# A minibinder's interface with an antibiotic biosynthesis monooxygenase

The target is an antibiotic biosynthesis monooxygenase from Eubacteriales.

Target sequence: MCGRGILFNVNENIVKCGLESSYIRFVRDLNRYLLAKYPNFYLGLQLYRDRSIPNVFHVIAAYRDVPGIYAVAPIISKRIGDIYESVWGNSVQRTSIVSFLNSKKINL

Starting binder sequence: GIFISLEEFFEILKKYGFEKLKKKFKDEPVESEDDKNESKEIKELLIVILMIISLKDEVVKIVEEALSQ

This is the structural model for those sequences.
């Protein structure tokens, strides 16, 4: 952690109206699951909600920039996608906004 | 483009406009019981990432001004 980079993923999640509270609880559970399953790579996530469009959320996930992260990243990405499909199907529409932005080298 | 670390970026934004940009930012954090233990600084770094996505032109302008002095 000290002196090492962090890789960030950002997804936009549009949740079917009326399911927002269930979605928030799900994200908390997902975070706990990922912390337990991938402790060497996954650092956690934060959830944000659009102030004007209450069913639009942004999820920022952070990963350690350590050896092996780029081999593991597609595996974790697929696992997350499978969980979303299984639990939500079409009730949550996910769009990848940023994939593995490196905290040490941001290109503006 | 400009290559910068997230830490350098955060420090520039804190000095030159972070509080102003935060007021324009369209997202807000969703509170949870776990959020009580997170440092305010870490939360602000994550907000910076969302600012890059949604307010990029304003962010680039601030960084260019800061780097040119």
């Amino acid at each position: 952690m000290c002196g090492r980079g962090i890789l960030f993923n950002v997804n936009e999640n549009i949740v079917k109206c009326g399911l927002e509270s269930s979605y928030i609880r799900f994200v908390r559970d997902l975070n706990r699951y990922l912390l337990a399953k991938y402790p060497n790579f996954y650092l956690g996530l934060q959830l944000y909600r659009d102030r004007s469009i209450p069913n639009v959320f942004h999820v920022i996930a952070a990963y350690r920039d350590v050896p092996g992260i780029y081999a593991v990243a597609p595996i974790i990405s697929k696992r997350i996608g499978d969980i979303y499909e299984s639990v939500w199907g079409n009730s949550v529409q996910r769009t990848s906004i940023v994939s593995f932005l490196n905290s040490k080298k941001i290109n503006l | 483009g400009i290559f910068i670390s997230l830490e350098e970026f955060f420090e520039i934004l804190k000095k030159y406009g972070f509080e102003k940009l935060k007021k324009k930012f369209k997202d807000e954090p969703v509170e949870s019981e776990d959020d009580k233990n997170e440092s305010k600084e870490i939360k602000e770094l994550l907000i910076v990432i969302l600012m890059i996505i949604s307010l990029k032109d304003e962010v680039v302008k601030i960084v260019e001004e800061a780097l040119s002095q």

All structures and binding outcomes here are computed predictions, with no experimental measurements behind them.

## The binder's strands and their surroundings

What does K26D do to the starting binder, the first baseline, whose loop residue K26 forms a backbone hydrogen bond with target R51?

Result: Predicted binding is reduced, and the baseline stays. The variant cannot be placed reliably on the target, and a backbone contact alone does not explain why the side chain matters.

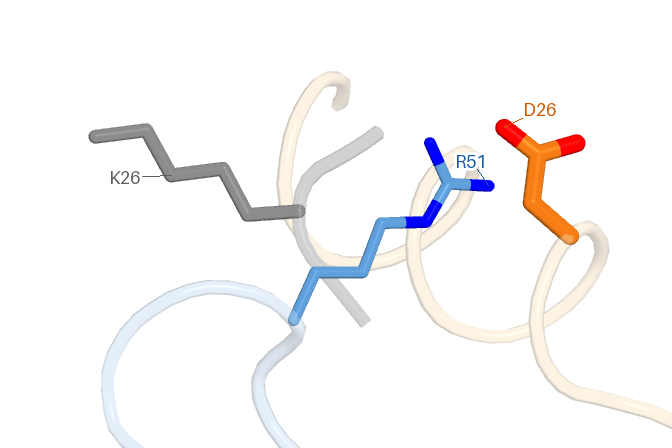
K26D is laid onto the earlier pose beside target R51, with the old side chain gray, the new one orange and the target blue. The close-ups each come from a single predicted structure, whose polar contacts are dashed; the text follows the consensus of the predictions, so the two can differ.

What happens with F3T, in the binder's first strand, where phenylalanine rests against target N107?

Result: The variant ranks higher and becomes the baseline. T3 hydrogen-bonds to target N107 and lies against target K105. Threonine favors strands, and its hydroxyl probably suits these polar neighbors better than an aromatic ring does.

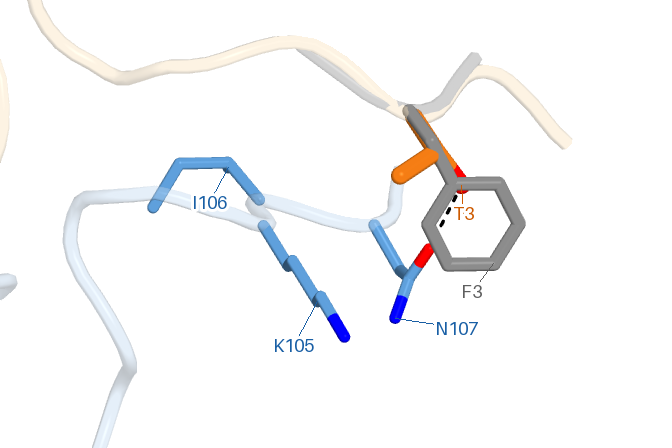
F3T is shown with target K105, I106 and N107.

How does V63I fare, enlarging a valine in binder helix 3 that has no consistent target contact in the baseline?

Result: Predicted binding is essentially unchanged, so valine stays. I63 reaches target L108, but this added hydrophobic contact seems to count for little.

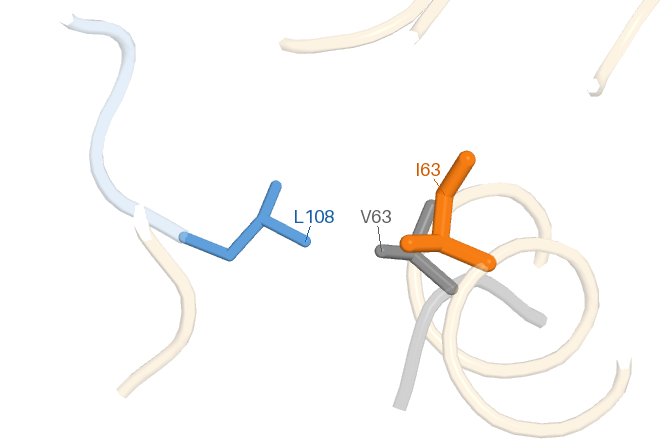
V63I is shown beside target L108.

What does P29I do in the binder's second strand, where proline sits against target Y48?

Result: It ranks lower and is set aside. No dependable bound arrangement emerges. Isoleucine is also hydrophobic, so proline may contribute something more specific, such as a ring that fits the tyrosine.

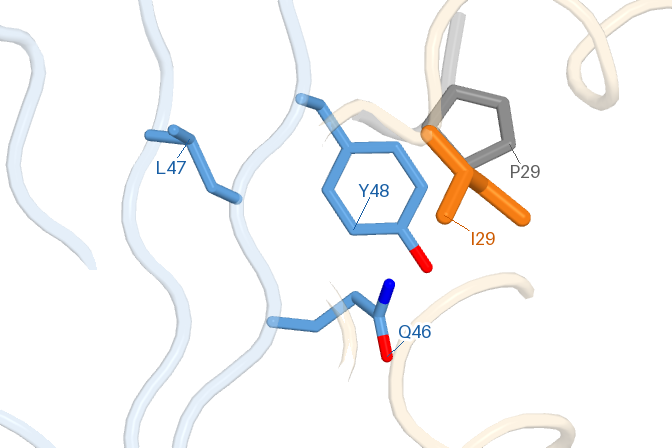
P29I appears with target Q46, L47 and Y48.

What about K26Y, which puts an aromatic residue where the binder's backbone bonds to target R51?

Result: Predicted binding is greatly reduced, and lysine stays. The model finds no convincing placement, leaving the cause uncertain. This loop may accommodate a long, flexible polar side chain more easily than tyrosine or aspartate.

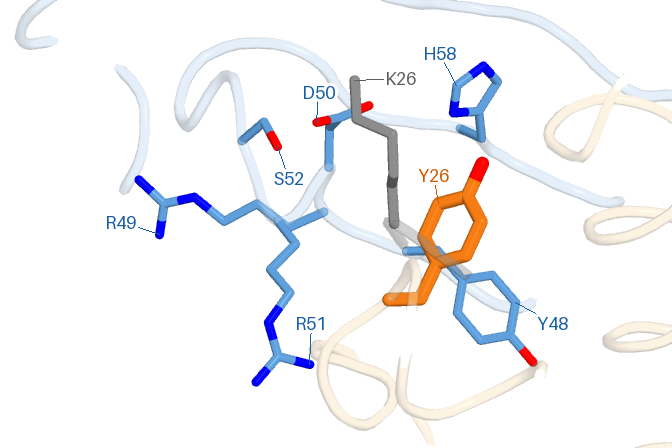
K26Y is shown with target Y48, R49, D50, R51, S52 and H58.

How does P29R compare, replacing the proline against target Y48 with a long, charged residue?

Result: The variant ranks lower and is dropped. Its position on the target is uncertain. Since isoleucine and arginine both fall short, proline's compact shape or backbone restraint probably matters.

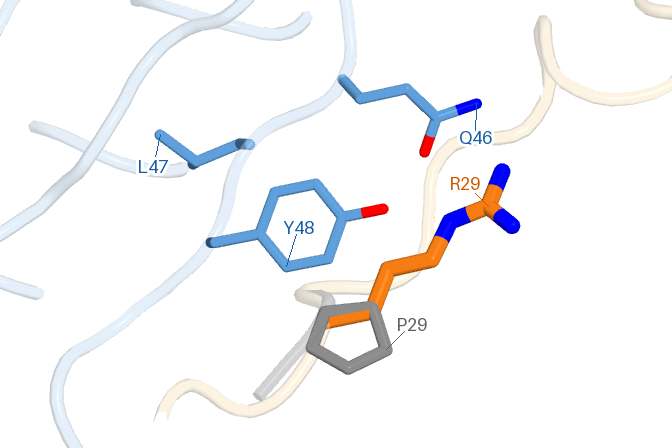
P29R appears beside target Q46, L47 and Y48.

What follows from D35S, which removes the charge from a binder loop residue that only grazes target Q46?

Result: The ranking is about level, and the baseline stands. S35 also grazes target Q46, while binder L50 gains contact with target H58. Position 35 seems too peripheral for this charge to matter much.

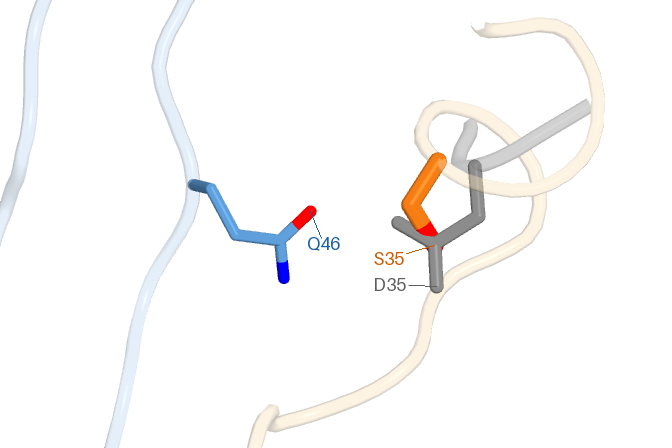
D35S is shown near target Q46.

What does I4D do in the binder's first strand, where I4 shares a backbone hydrogen bond with target I106?

Result: Predicted binding is sharply reduced, so isoleucine stays. No reliable complex is modelled. Aspartate is charged and a poor strand former, and may upset the pairing with this partly hydrophobic stretch of the target.

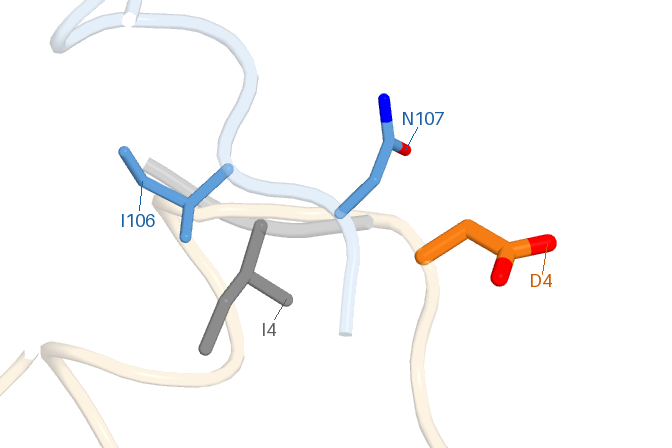
I4D is laid onto the earlier pose beside target I106 and N107.

## Helix 3 and the second strand

How does L46M fare in binder helix 3, where leucine meets target F8, Q46 and I60?

Result: Predicted binding is improved, and the mutation joins the baseline. M46 still meets target F8 and I60, while binder I42, L45 and L50 gain contacts with target I6, F8 and H58, respectively. Flexible, unbranched methionine may let the helix settle better against the target's strands.

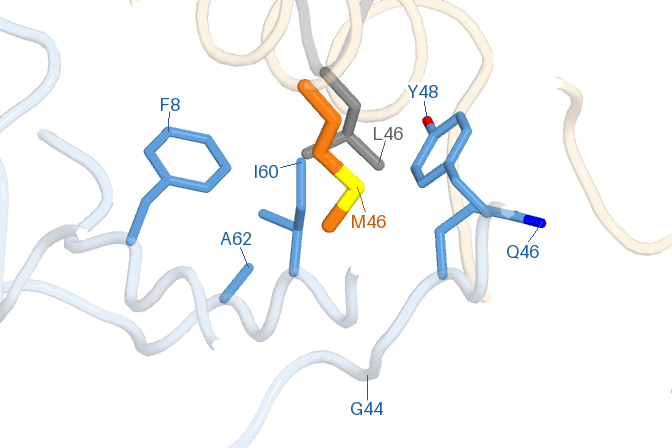
L46M is shown with target F8, G44, Q46, Y48, I60 and A62.

What do K26Q and E28D do together? Binder K26 and E28 bond to the backbone of target R51 and R49, respectively, and E28 also leans on R51 and forms a salt bridge with it.

Result: Predicted binding is about unchanged, and neither mutation is kept. The backbone bonds and salt bridge persist. Q26 adds a hydrogen bond to target S52, while the shorter D28 loses the packing against target R51. The effects could be small or could cancel.

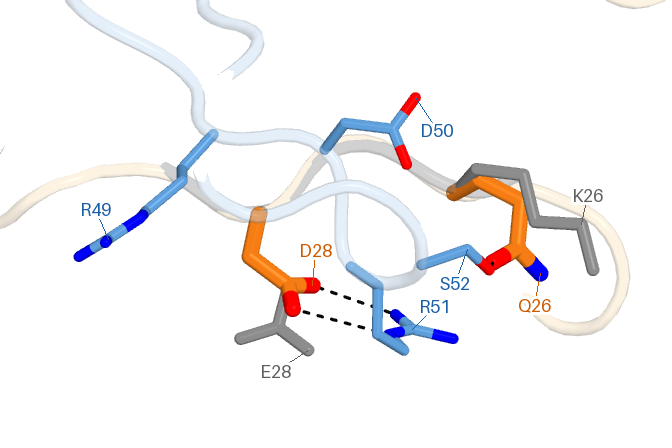
K26Q and E28D appear with target R49, D50, R51 and S52.

What happens with D27S, where the binder's aspartate touches target Y48, hydrogen-bonds to target H58 and lies near the like-charged target D50?

Result: The variant ranks alongside the baseline and is not adopted. S27 only brushes these residues, and binder V30 loses contact with target Y48. Relief of charge repulsion may offset the lost interactions.

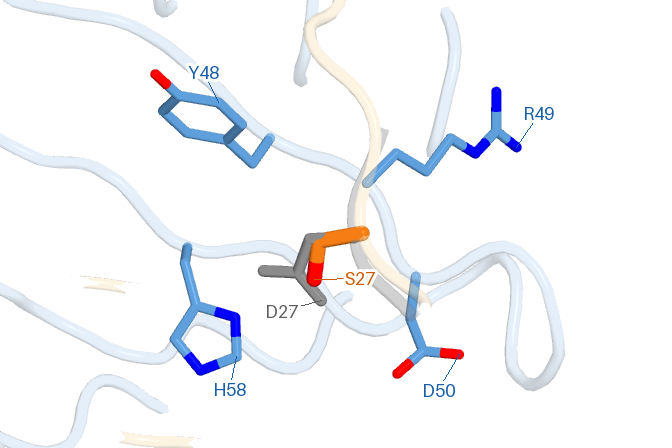
D27S is shown with target Y48, R49, D50 and H58.

## The N-terminal segment and helix 3

How does E7G compare, removing a side chain in binder helix 1 that skims target S103 and K104?

Result: Predicted binding is effectively unchanged, and glutamate stays. G7 still skims target S103, while binder E31 and S32 lose contacts with target R28. Neither the glutamate nor those contacts appear essential.

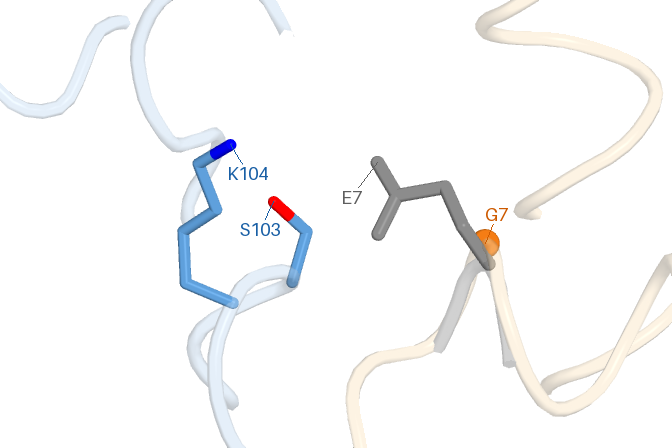
E7G appears beside target S103 and K104.

What does I42D do in binder helix 3, where isoleucine lies against target I6?

Result: It ranks lower and is discarded. D42 has no stable target contact, and binder L45 and L50 lose target F8 and H58, although contacts form elsewhere. A short, charged side chain probably suits this hydrophobic patch poorly.

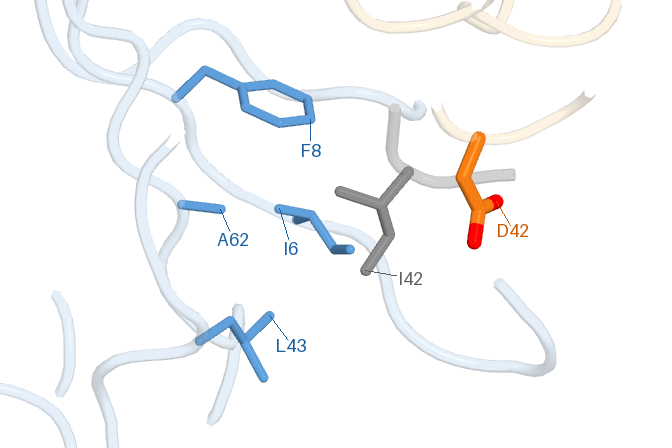
I42D is shown with target I6, F8, L43 and A62.

What about I52V, which shortens a binder helix 3 residue in marginal contact with target L108?

Result: Predicted binding is reduced, so isoleucine remains. V52 makes the same marginal contact, while binder D34 and I47 gain contacts with target R32 and Y48. These changes do not explain the decline.

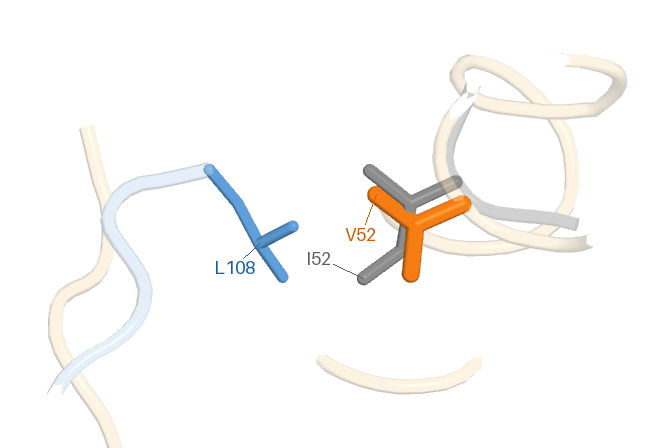
I52V appears near target L108.

How does S5Y fare in the loop after the binder's first strand, where serine touches target K104?

Result: The variant ranks lower, and serine stays. Y5 rests on target K105 instead. Binder L6 shifts its backbone bond from target S103 to K104 and loses target F8, while binder F9 loses target L108. Despite gains along helix 3, the bulky ring may pull this segment out of its preferred alignment.

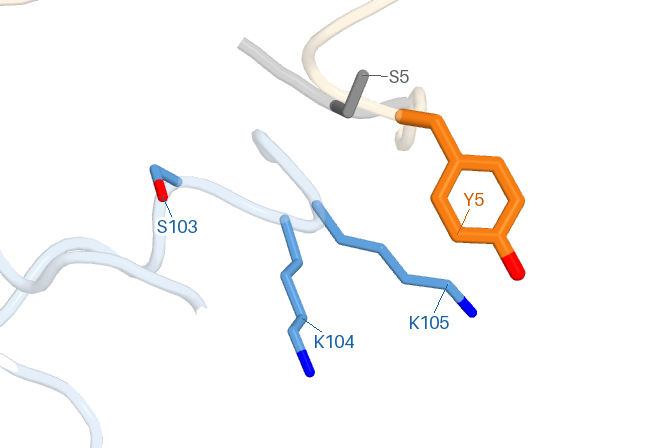
S5Y is shown with target S103, K104 and K105.

## The loops and helix 3

What follows from E38L, where a binder loop glutamate hydrogen-bonds to the backbone of target L45?

Result: Predicted binding is improved, making this the baseline. L38 nestles against target L43, G44 and L45. Binder D34 also gains contact with target R32, while binder S32 loses target R28. Covering a largely nonpolar surface is probably worth more here than the hydrogen bond.

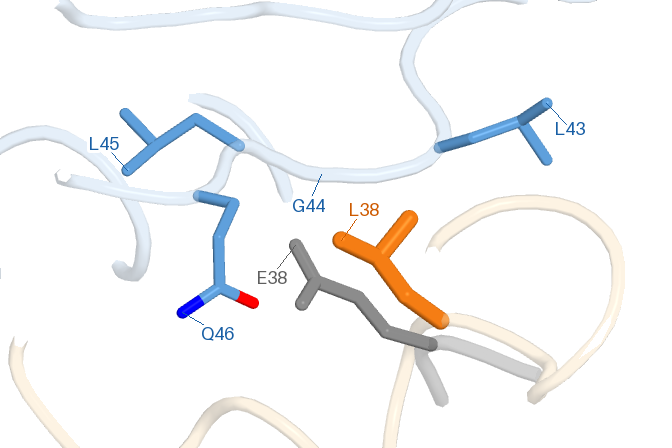
E38L appears with target L43, G44, L45 and Q46.

What does M46Y do, placing an aromatic ring where the binder's methionine meets target F8 and I60?

Result: It ranks far lower, and methionine stays. Y46 keeps those contacts, adds target L45, Q46 and A62, and hydrogen-bonds to the backbone of target G44 and I60. However, binder L38 loses target L43 and L45, and binder I42 loses target F8. The rigid ring may crowd out its neighbors in a way that leucine and methionine do not.

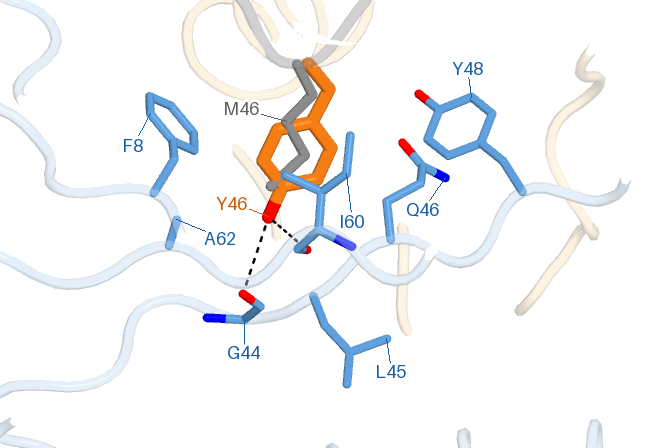
M46Y is shown among target F8, G44, L45, Q46, Y48, I60 and A62.

How do I42R and I53L fare together, where binder I42 touches target I6 and F8, and binder I53 touches target V10, I97 and V98?

Result: Predicted binding is reduced, and neither is kept. L53 preserves its contacts, but R42 trades target F8 for L43, and binder L45 also loses F8. Charge at position 42 is a plausible cause, consistent with I42D, though I53L could contribute.

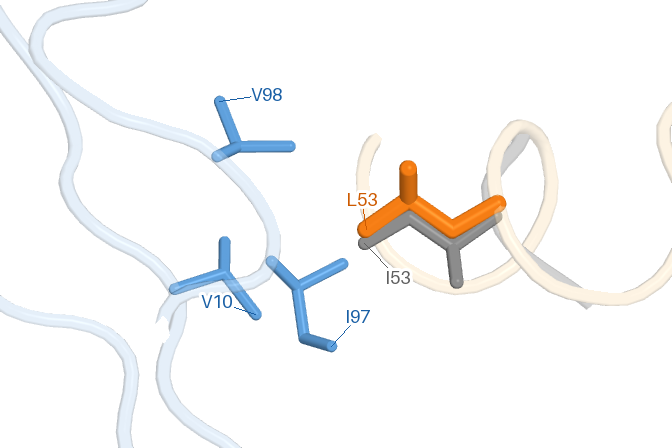
I53L appears with target V10, I97 and V98.

What happens with F25L and S54Q, where binder loop residue F25 hydrogen-bonds through its backbone to target R51, and binder S54, in helix 3, has no lasting target contact?

Result: The pair ranks higher, and both enter the baseline. L25 keeps the bond, and Q54 lightly touches target H58. Binder D27 and I47 gain contacts with target R49 and Y48, while binder L50 loses target H58. Subtle repacking may be responsible, but neither mutation can be credited alone.

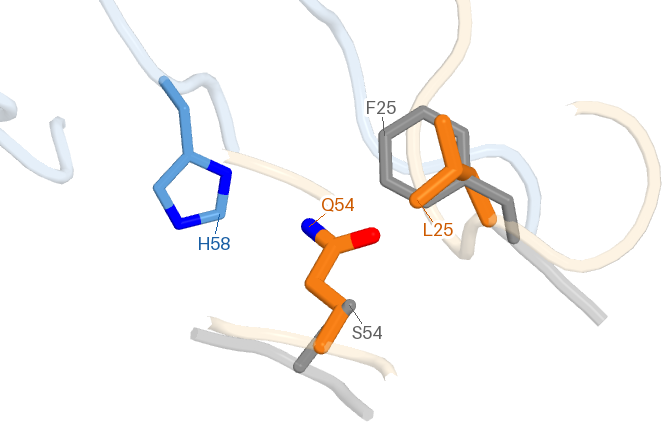
F25L and S54Q are shown with target H58.

## The whole interface

The best design carries F3T, F25L, E38L, L46M and S54Q. It ranks far higher than the start, and its interface is predicted with confidence.

Final binder sequence: GITISLEEFFEILKKYGFEKLKKKLKDEPVESEDDKNLSKEIKELMIVILMIIQLKDEVVKIVEEALSQ

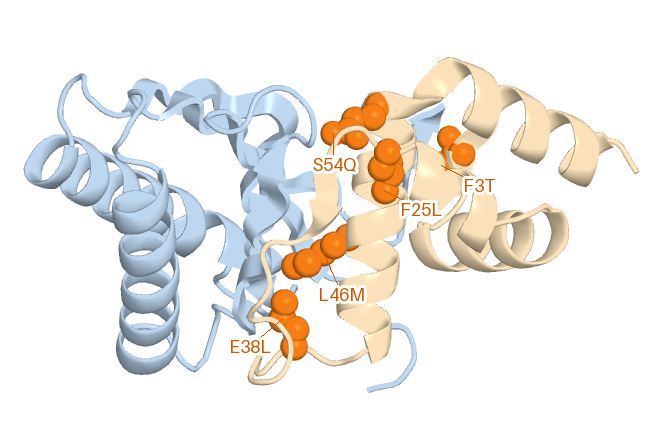
The final complex shows the target in pale blue and the binder in pale orange, with side chains that differ from the start as orange spheres.

The predictions favor a binder that pairs its backbone with two stretches of the target. Binder residues 2 to 6 follow target S103 to L108, and do best with polar threonine at 3, hydrophobic isoleucine at 4 and small serine at 5. Binder residues 25 to 30 follow target L47 to R51, with proline preferred at 29. Lysine suits position 26, where glutamine is also tolerated alongside E28D.

Across the target's strands, the predictions favor nonaromatic hydrophobic side chains: binder L38 against target L43 to L45, binder I42 against target I6 and F8, and flexible binder M46 against target F8 and I60. Binder I49, L50 and I53 extend this surface in the model. Isoleucine is preferred to valine at binder position 52, and binder L25 and Q54 are supported only as a pair.

In the binder, the predictions disfavor aspartate at 4 or 26, tyrosine at 5, 26 or 46, isoleucine or arginine at 29, and probably either charge at 42. They tend to favor side chains that fit while leaving their neighbors' contacts intact.